# Mutating a minibinder against shikimate kinase

The target is shikimate kinase from Bacteroidota.

Target sequence: MFGSIPEFDMNKVYLVGLPASGKTTTAQWLAKRMAWQFFDLDASIEAETEMSITDYFGLHGEESFRMIEAECLRATKHLRNTVVGCGGGTAAFHGNMEWMKVNGLTIYLNTPLDVLVHRIAIEPALRPMFIGQPNPEIMTKLSKISEKRCVFHGLAKIIWNKSEPNELFYNAVSQLIAI

Starting binder sequence: MRKFSPRFRRVFEEWARQLTGAERAEYIADKRSIENDPDLDPEDEDVRAELAFIDFYLAASAQ

This is the structural model for those sequences.
Amino acid sequence: MFGSIPEFDMNKVYLVGLPASGKTTTAQWLAKRMAWQFFDLDASIEAETEMSITDYFGLHGEESFRMIEAECLRATKHLRNTVVGCGGGTAAFHGNMEWMKVNGLTIYLNTPLDVLVHRIAIEPALRPMFIGQPNPEIMTKLSKISEKRCVFHGLAKIIWNKSEPNELFYNAVSQLIAI
Amino acid sequence: MRKFSPRFRRVFEEWARQLTGAERAEYIADKRSIENDPDLDPEDEDVRAELAFIDFYLAASAQ
Repeated sequence: MFGSIPEFDMNKVYLVGLPASGKTTTAQWLAKRMAWQFFDLDASIEAETEMSITDYFGLHGEESFRMIEAECLRATKHLRNTVVGCGGGTAAFHGNMEWMKVNGLTIYLNTPLDVLVHRIAIEPALRPMFIGQPNPEIMTKLSKISEKRCVFHGLAKIIWNKSEPNELFYNAVSQLIAI
Repeated sequence: MRKFSPRFRRVFEEWARQLTGAERAEYIADKRSIENDPDLDPEDEDVRAELAFIDFYLAASAQ
């Protein structure tokens, strides 16, 4: 009997993906379509630390940031009817991907690398690790990050391979979310 | 929620203020279910944490 074994919490969606994959924009779009709320994990981390993520990384380092990120992620457990936009590395640390798979529908925005490179190149100030770098160097860095994180992102329930959401994206989500 | 900064807690308060009446009713029902479940220990830290989150959201949604 399968009726008492839920695969995931149907009241939440977690969007993961590489930098510039469109997690925030897609999360807002999806939340609007579902009449749900949008929750920005990075904004919540900045509220907790009272500083930008960039400044926090500089003062306290990555290990400390990933600890706070994991704690802020866990605080979303009891949100309902909410689409959570995660950070670019969230899935890869502290068992976060496994935790998200139990606590909501996981979606990997697998935006094509050439689209990511373009988006980063036109807004470099938003992503300090890429400032001043030509497109081939951005591509090299993204490829290395993608290789390291694909084992975590690939565990998502839905993998979306287009650069933008559309009706097919919404249909895939709505088939798995009991509304 | 007690271990998080006041600004972090305000993020969740703002989220809670957007709860619909139906969503509030779901949280109220969850609370009653936990409180009335004979298999749950009211002194269990996880049970207490769950009830505390629900109380926080209900209180914030009333503001």

All structures here, and all verdicts on whether a mutation helps, harms or preserves binding, come from computation rather than measurement.

## Phe8→Ile

The starting design is the first template, and this candidate changes it by Phe8→Ile. Phe8, in the binder's first helix, rests against target Ser44, Glu48, Cys72 and Ala75. What follows for predicted binding is impairment.

Ile8 reaches only target Glu71 and Cys72, and the binder shifts, breaking the hydrogen bonds from its Ser5 to target Ala47 and the Glu48 backbone partner bond. A shorter, branched side chain probably cannot fill the space that the ring occupies.

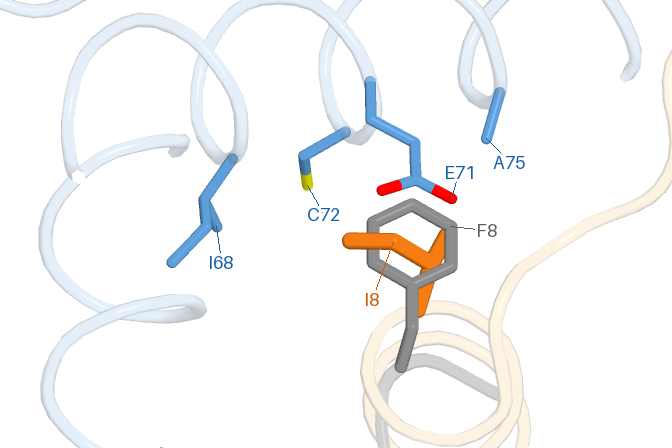
Phe8→Ile near target Ile68, Glu71, Cys72 and Ala75, with the old binder laid onto the new pose, the old side chain gray, the new one orange and target residues blue. In every panel, a dashed line is a polar contact in that particular model; a bond that most other predictions lack is treated as absent in the text.

## Gln18→Ala and Leu19→Ile

Binder Gln18, late in the first helix, hydrogen-bonds to target Gln37, which Leu19 in the following loop only grazes. Gln18→Ala with Leu19→Ile is predicted to be roughly binding-neutral.

Both new residues merely brush Gln37, so the lost hydrogen bond seems to be worth little. The template stays.

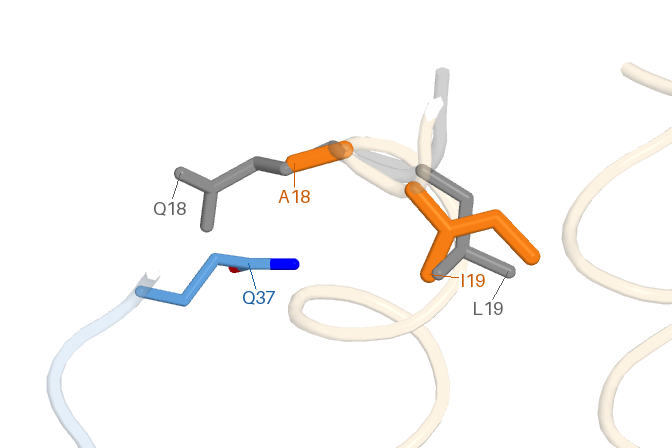
Gln18→Ala and Leu19→Ile beside target Gln37.

## Leu19→Glu, Glu23→Tyr and Glu50→Val

These mutations replace binder Leu19, at the fringe of target Gln37; Glu23, a second-helix residue hydrogen-bonded to target Asn81; and Glu50, a third-helix residue lying against target His78. Binding-wise, the variant is predicted to be severely impaired.

No reliable binding arrangement emerges, so there are no contacts to explain the loss or single out a cause.

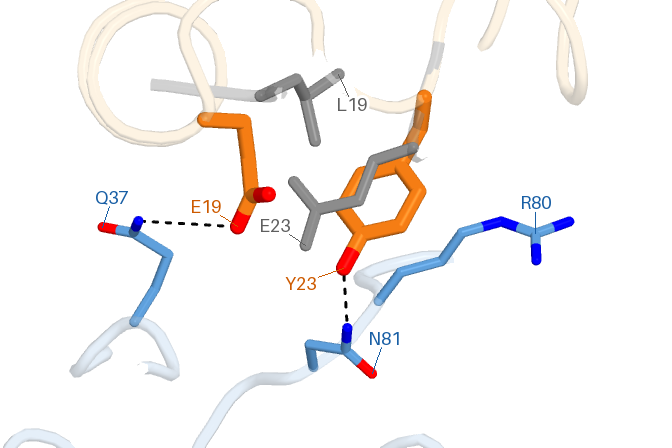
Glu23→Tyr and Leu19→Glu with target Gln37, Arg80 and Asn81.

## Ser5→Arg

Ser5, in the loop before the binder's first helix, hydrogen-bonds to the backbone of target Ala47 and, through both side chain and backbone, to target Glu48. The thing to know about Ser5→Arg is that it weakens the modelled interaction.

Arg5 forms a salt bridge with target Glu71, as does binder Arg7, but the binder moves and the serine's bonds disappear. New charge pairs apparently do not make up for a small, closely fitted hydroxyl.

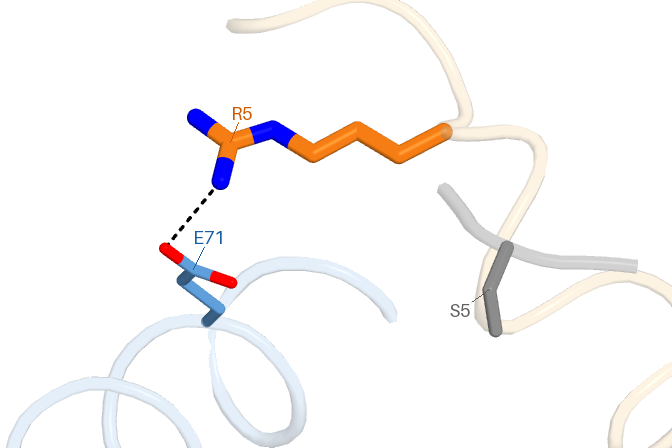
Ser5→Arg near target Glu71, with the old binder laid onto the new pose.

## Trp15→Phe, Tyr27→Trp and Phe53→Leu

Binder Trp15, in the first helix, touches target Gln37, Leu79 and Arg80 and hydrogen-bonds to Thr82. Tyr27, in the second, bonds to the backbone of target His78 and leans on Arg80, while Phe53, in the third, meets His78. What is modelled here is Trp15→Phe with Tyr27→Trp and Phe53→Leu, and the set appears to impair binding.

The candidate has no dependable placement. Losing the indole NH at 15 and the hydroxyl at 27 could matter, but neither is tested alone.

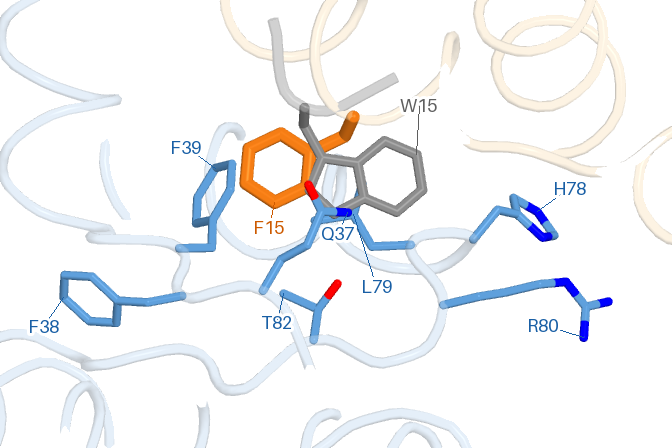
Trp15→Phe among target Gln37, Phe38, Phe39, His78, Leu79, Arg80 and Thr82.

## Glu23→Ala

Binder Glu23 makes a hydrogen bond to target Asn81. Judged against the template, Glu23→Ala confers essentially no change in predicted binding.

Ala23 hardly reaches Asn81. Binder Tyr27 gains a bond to the backbone of target Arg80, while binder Gln18 loses its bond to Gln37. The Asn81 bond looks dispensable, and the template is retained.

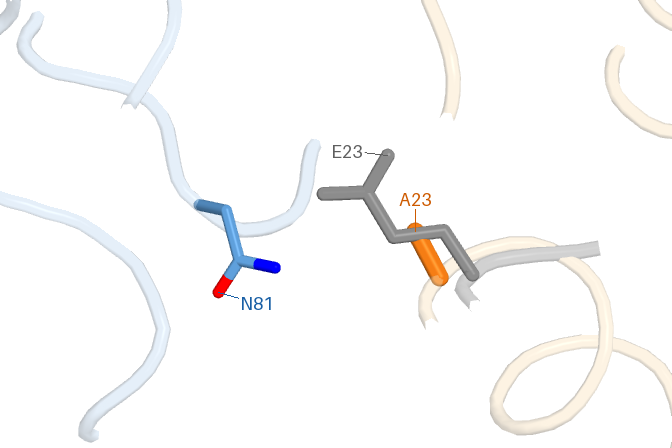
Glu23→Ala beside target Asn81.

## Ser5→Val, Tyr27→Asp and Glu50→Asn

The binder is changed by Ser5→Val, Tyr27→Asp and Glu50→Asn. The old residues engage target Ala47 and Glu48, His78 and Arg80, and His78, respectively. What follows for predicted binding is heavy impairment.

The complex cannot be modelled with confidence. Hydroxyls vanish from two separate parts of the interface, a plausible cause, though the three effects cannot be separated.

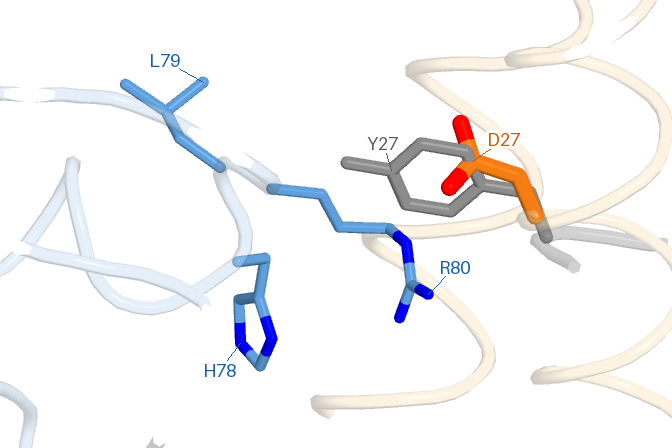
Tyr27→Asp with target His78, Leu79 and Arg80.

## Trp15→Ala and Glu23→Arg

Binder Trp15 spans target Gln37, Leu79, Arg80 and Thr82, and Glu23 bonds to target Asn81. Trp15→Ala with Glu23→Arg is a predicted loss for binding.

Ala15 keeps only a backbone hydrogen bond to Gln37. Arg23 lies against Asn81 and bonds to the backbone of target Ala35, and the binder shifts. Removing the large indole is the likelier cause, since position 23 tolerates alanine, but arginine there may contribute.

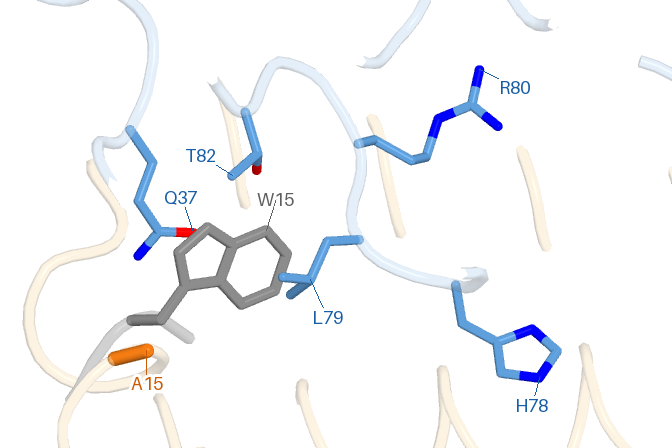
Trp15→Ala with target Gln37, His78, Leu79, Arg80 and Thr82.

## Phe8→Tyr, Tyr27→Phe and Asp30→Asn

Binder Phe8 sits between two target helices, Tyr27 bonds to the backbone of target His78, and Asp30, in the second helix, forms a salt bridge with target Arg80. Binding-wise, the variant carrying Phe8→Tyr, Tyr27→Phe and Asp30→Asn is computed to be impaired.

It finds no convincing position on the target. Each swap looks conservative, yet one adds a hydroxyl to a snug site, one removes a bonded hydroxyl and one erases a paired charge. Any could be responsible.

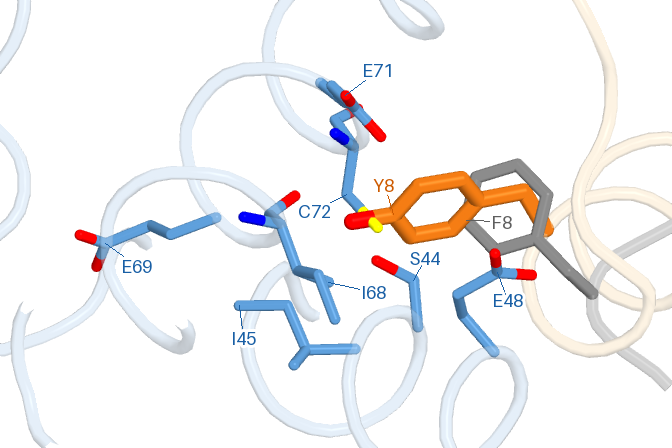
Phe8→Tyr, with the variant laid onto the earlier design's pose, among target Ser44, Ile45, Glu48, Ile68, Glu69, Glu71 and Cys72.

## Phe4→His and Val11→Gln

Binder Phe4, in the opening loop, contacts target Glu48, Glu71 and Ala75, and Val11, in the first helix, contacts target Phe39. The thing to know about Phe4→His with Val11→Gln is that it strengthens the predicted interaction.

His4 hydrogen-bonds to Glu48, and Gln11 reaches target Ala47. Binder Tyr27 and Tyr57 gain bonds to the target's Arg80 backbone and Gln37, while Ser5 and Gln18 each lose one. A ring that can donate a hydrogen bond may suit the acidic surroundings better than phenylalanine, although the credit belongs to the pair. This candidate becomes the template.

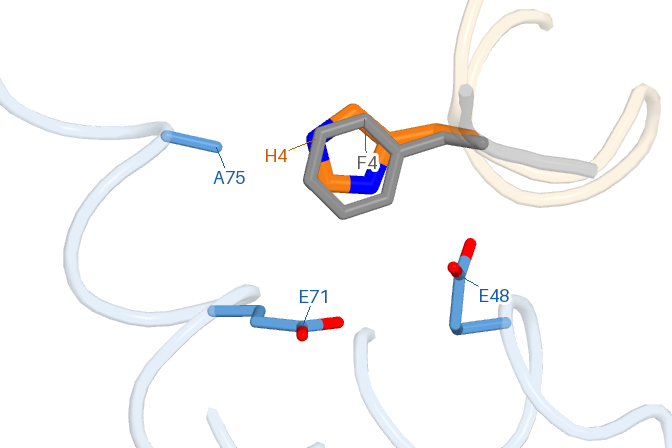
Phe4→His with target Glu48, Glu71 and Ala75.

## Tyr57→Phe

In the new template, Tyr57 of the binder's third helix hydrogen-bonds to target Gln37 and touches Leu79. What is modelled in this case is Tyr57→Phe, and it appears to enhance binding.

Phe57 gives up the bond and nestles against target His78 and Leu79, while binder Gln11 moves onto target Phe39 and Ser44. Nonpolar contact seems more useful here than the hydroxyl, which is costly to strip of water. Phe57 joins the template.

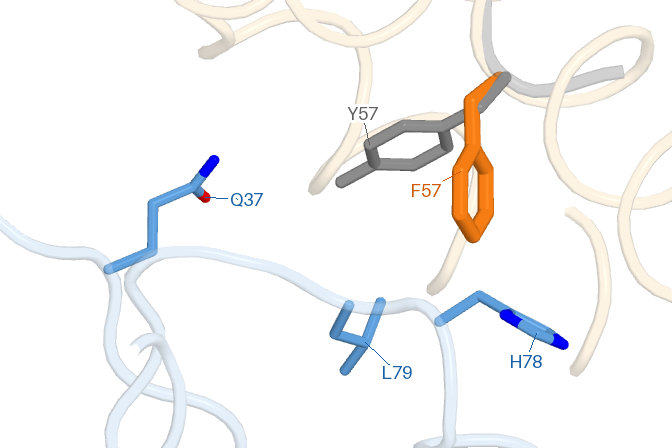
Tyr57→Phe with target Gln37, His78 and Leu79.

## Ser5→Ala

Binder Ser5 now hydrogen-bonds to target Ala47 and Glu48 and touches target Glu50. Judged against the template, Ser5→Ala confers diminished binding in the prediction.

Ala5 holds no lasting contact, the binder shifts, and its His4 lets go of Glu48. Binder Arg7 finds salt bridges to target Glu48 and Glu71 without rescuing the result. Since arginine also fares poorly at position 5, smallness alone is probably not enough and the hydroxyl matters.

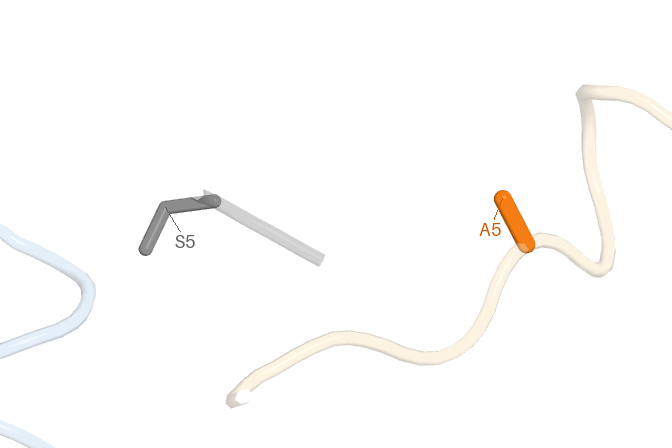
Ser5→Ala, with the old binder laid onto the new pose and no target residue close enough to draw.

## Pro6→Lys

The binder is changed by Pro6→Lys at the start of its first helix, where the proline just skims target Glu50. What follows for predicted binding is major impairment.

Lys6 makes no stable contact, and little else changes, so the contacts do not explain a loss this large. Proline's rigid ring may help start the helix and hold Ser5 in place.

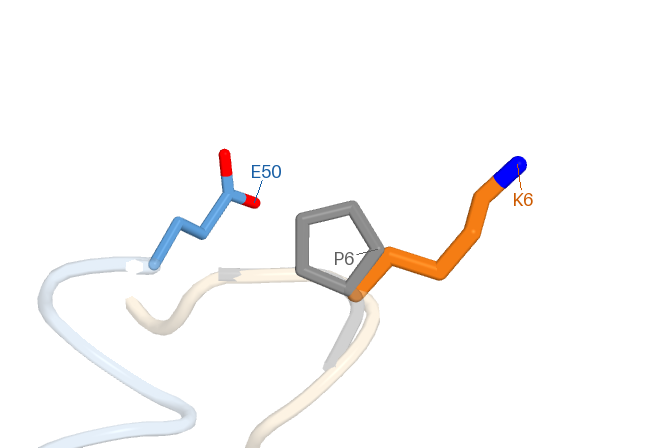
Pro6→Lys near target Glu50.

## Arg7→Met

Binder Arg7, early in the first helix, lies along target Ala47 and Glu50. Arg7→Met is a large predicted loss for binding.

Met7 loses both contacts and only grazes target Glu48 and Glu71. Although the template shows no salt bridge from Arg7, its positive charge probably complements this glutamate-rich surface in a way that neutral methionine cannot.

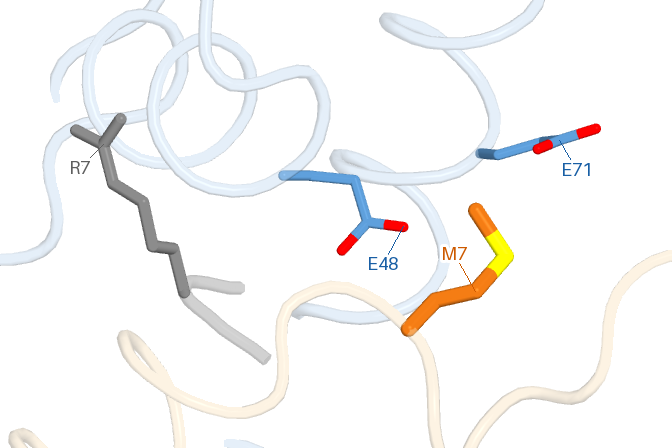
Arg7→Met near target Glu48 and Glu71, with the old binder laid onto the new pose.

## His4→Arg, Ser5→Ile and Gln11→Met

Binder His4 and Ser5 both hydrogen-bond to target Glu48, and Gln11 contacts target Phe39 and Ser44. Binding-wise, the variant with His4→Arg, Ser5→Ile and Gln11→Met is predicted to be badly impaired.

No trustworthy complex results. The loss of Ser5 is a reasonable suspect given the single substitutions there, but the other two mutations may add to the damage.

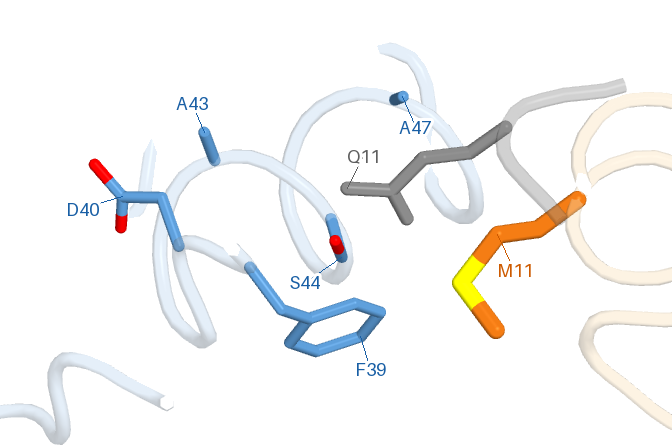
Gln11→Met with target Phe39, Asp40, Ala43, Ser44 and Ala47.

## Glu50→His, Phe53→Glu and Ala62→Arg

In the binder's third helix, Glu50 and Phe53 both rest against target His78, while Ala62 has no persistent target contact. The thing to know about Glu50→His with Phe53→Glu and Ala62→Arg is that the combination is expected to strengthen the interaction.

His50 adds a hydrogen bond to His78, Glu53 still touches it, and Arg62 stays clear of the target. Binder Gln11 also gains a bond to target Ser44, while Phe57 leaves His78. Polar partners may suit the His78 imidazole, but no mutation is isolated. All three are kept.

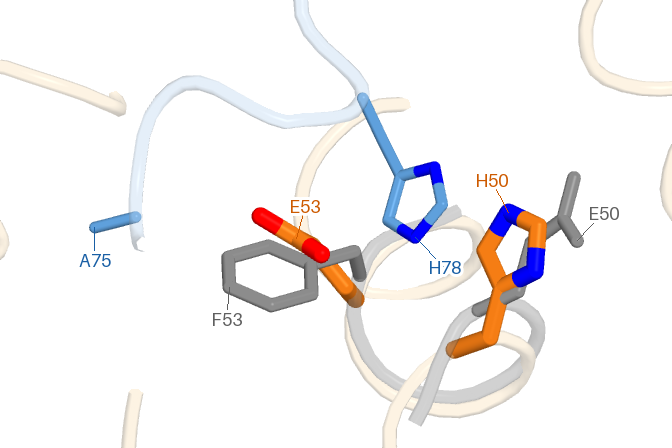
Phe53→Glu and Glu50→His with target Ala75 and His78.

## What the target wants

The best design carries Phe4→His, Val11→Gln, Glu50→His, Phe53→Glu, Tyr57→Phe and Ala62→Arg. It is predicted to bind far better than the starting design, with a confidently modelled interface.

Final binder sequence: MRKHSPRFRRQFEEWARQLTGAERAEYIADKRSIENDPDLDPEDEDVRAHLAEIDFFLAASRQ

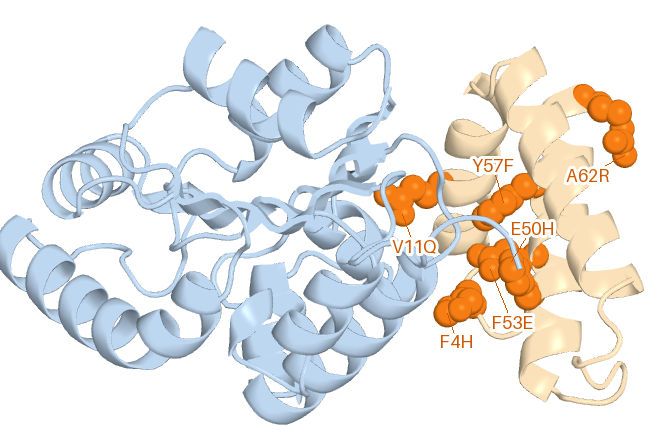
The whole final complex, with the target pale blue, the binder pale orange and side chains that differ from the start as orange spheres.

Around target Ala47, Glu48 and Glu50, the predictions favor a precise set of binder residues: serine at 5 for its hydrogen bonds, proline at 6 and positively charged arginine at 7. Histidine at 4 and glutamine at 11, favored as a pair, add bonds to target Glu48 and Ser44.

The center of the interface is aromatic. Binder Phe8 fills the space by target Cys72 and Ala75, Trp15 covers Leu79 and Arg80 while bonding to Thr82, and Phe12, never varied, touches Phe39, Ala75 and Leu79. At binder position 57, beside Leu79, phenylalanine is preferred to tyrosine.

Along the target's His78–Arg80 loop, the favored design offers polar partners: Tyr27 for the backbone, Glu26 and Asp30 for the arginine, and His50 and Glu53 for the histidine. Their individual worth is untested. Binder positions 18, 19 and 23 tolerate the mild changes tried.

The predictions argue against replacing binder Ser5, Pro6 or Arg7, shrinking Phe8 and, less certainly, disturbing Trp15 or Tyr27. They also give little reward to new salt bridges that come at the price of moving the binder from its fitted position.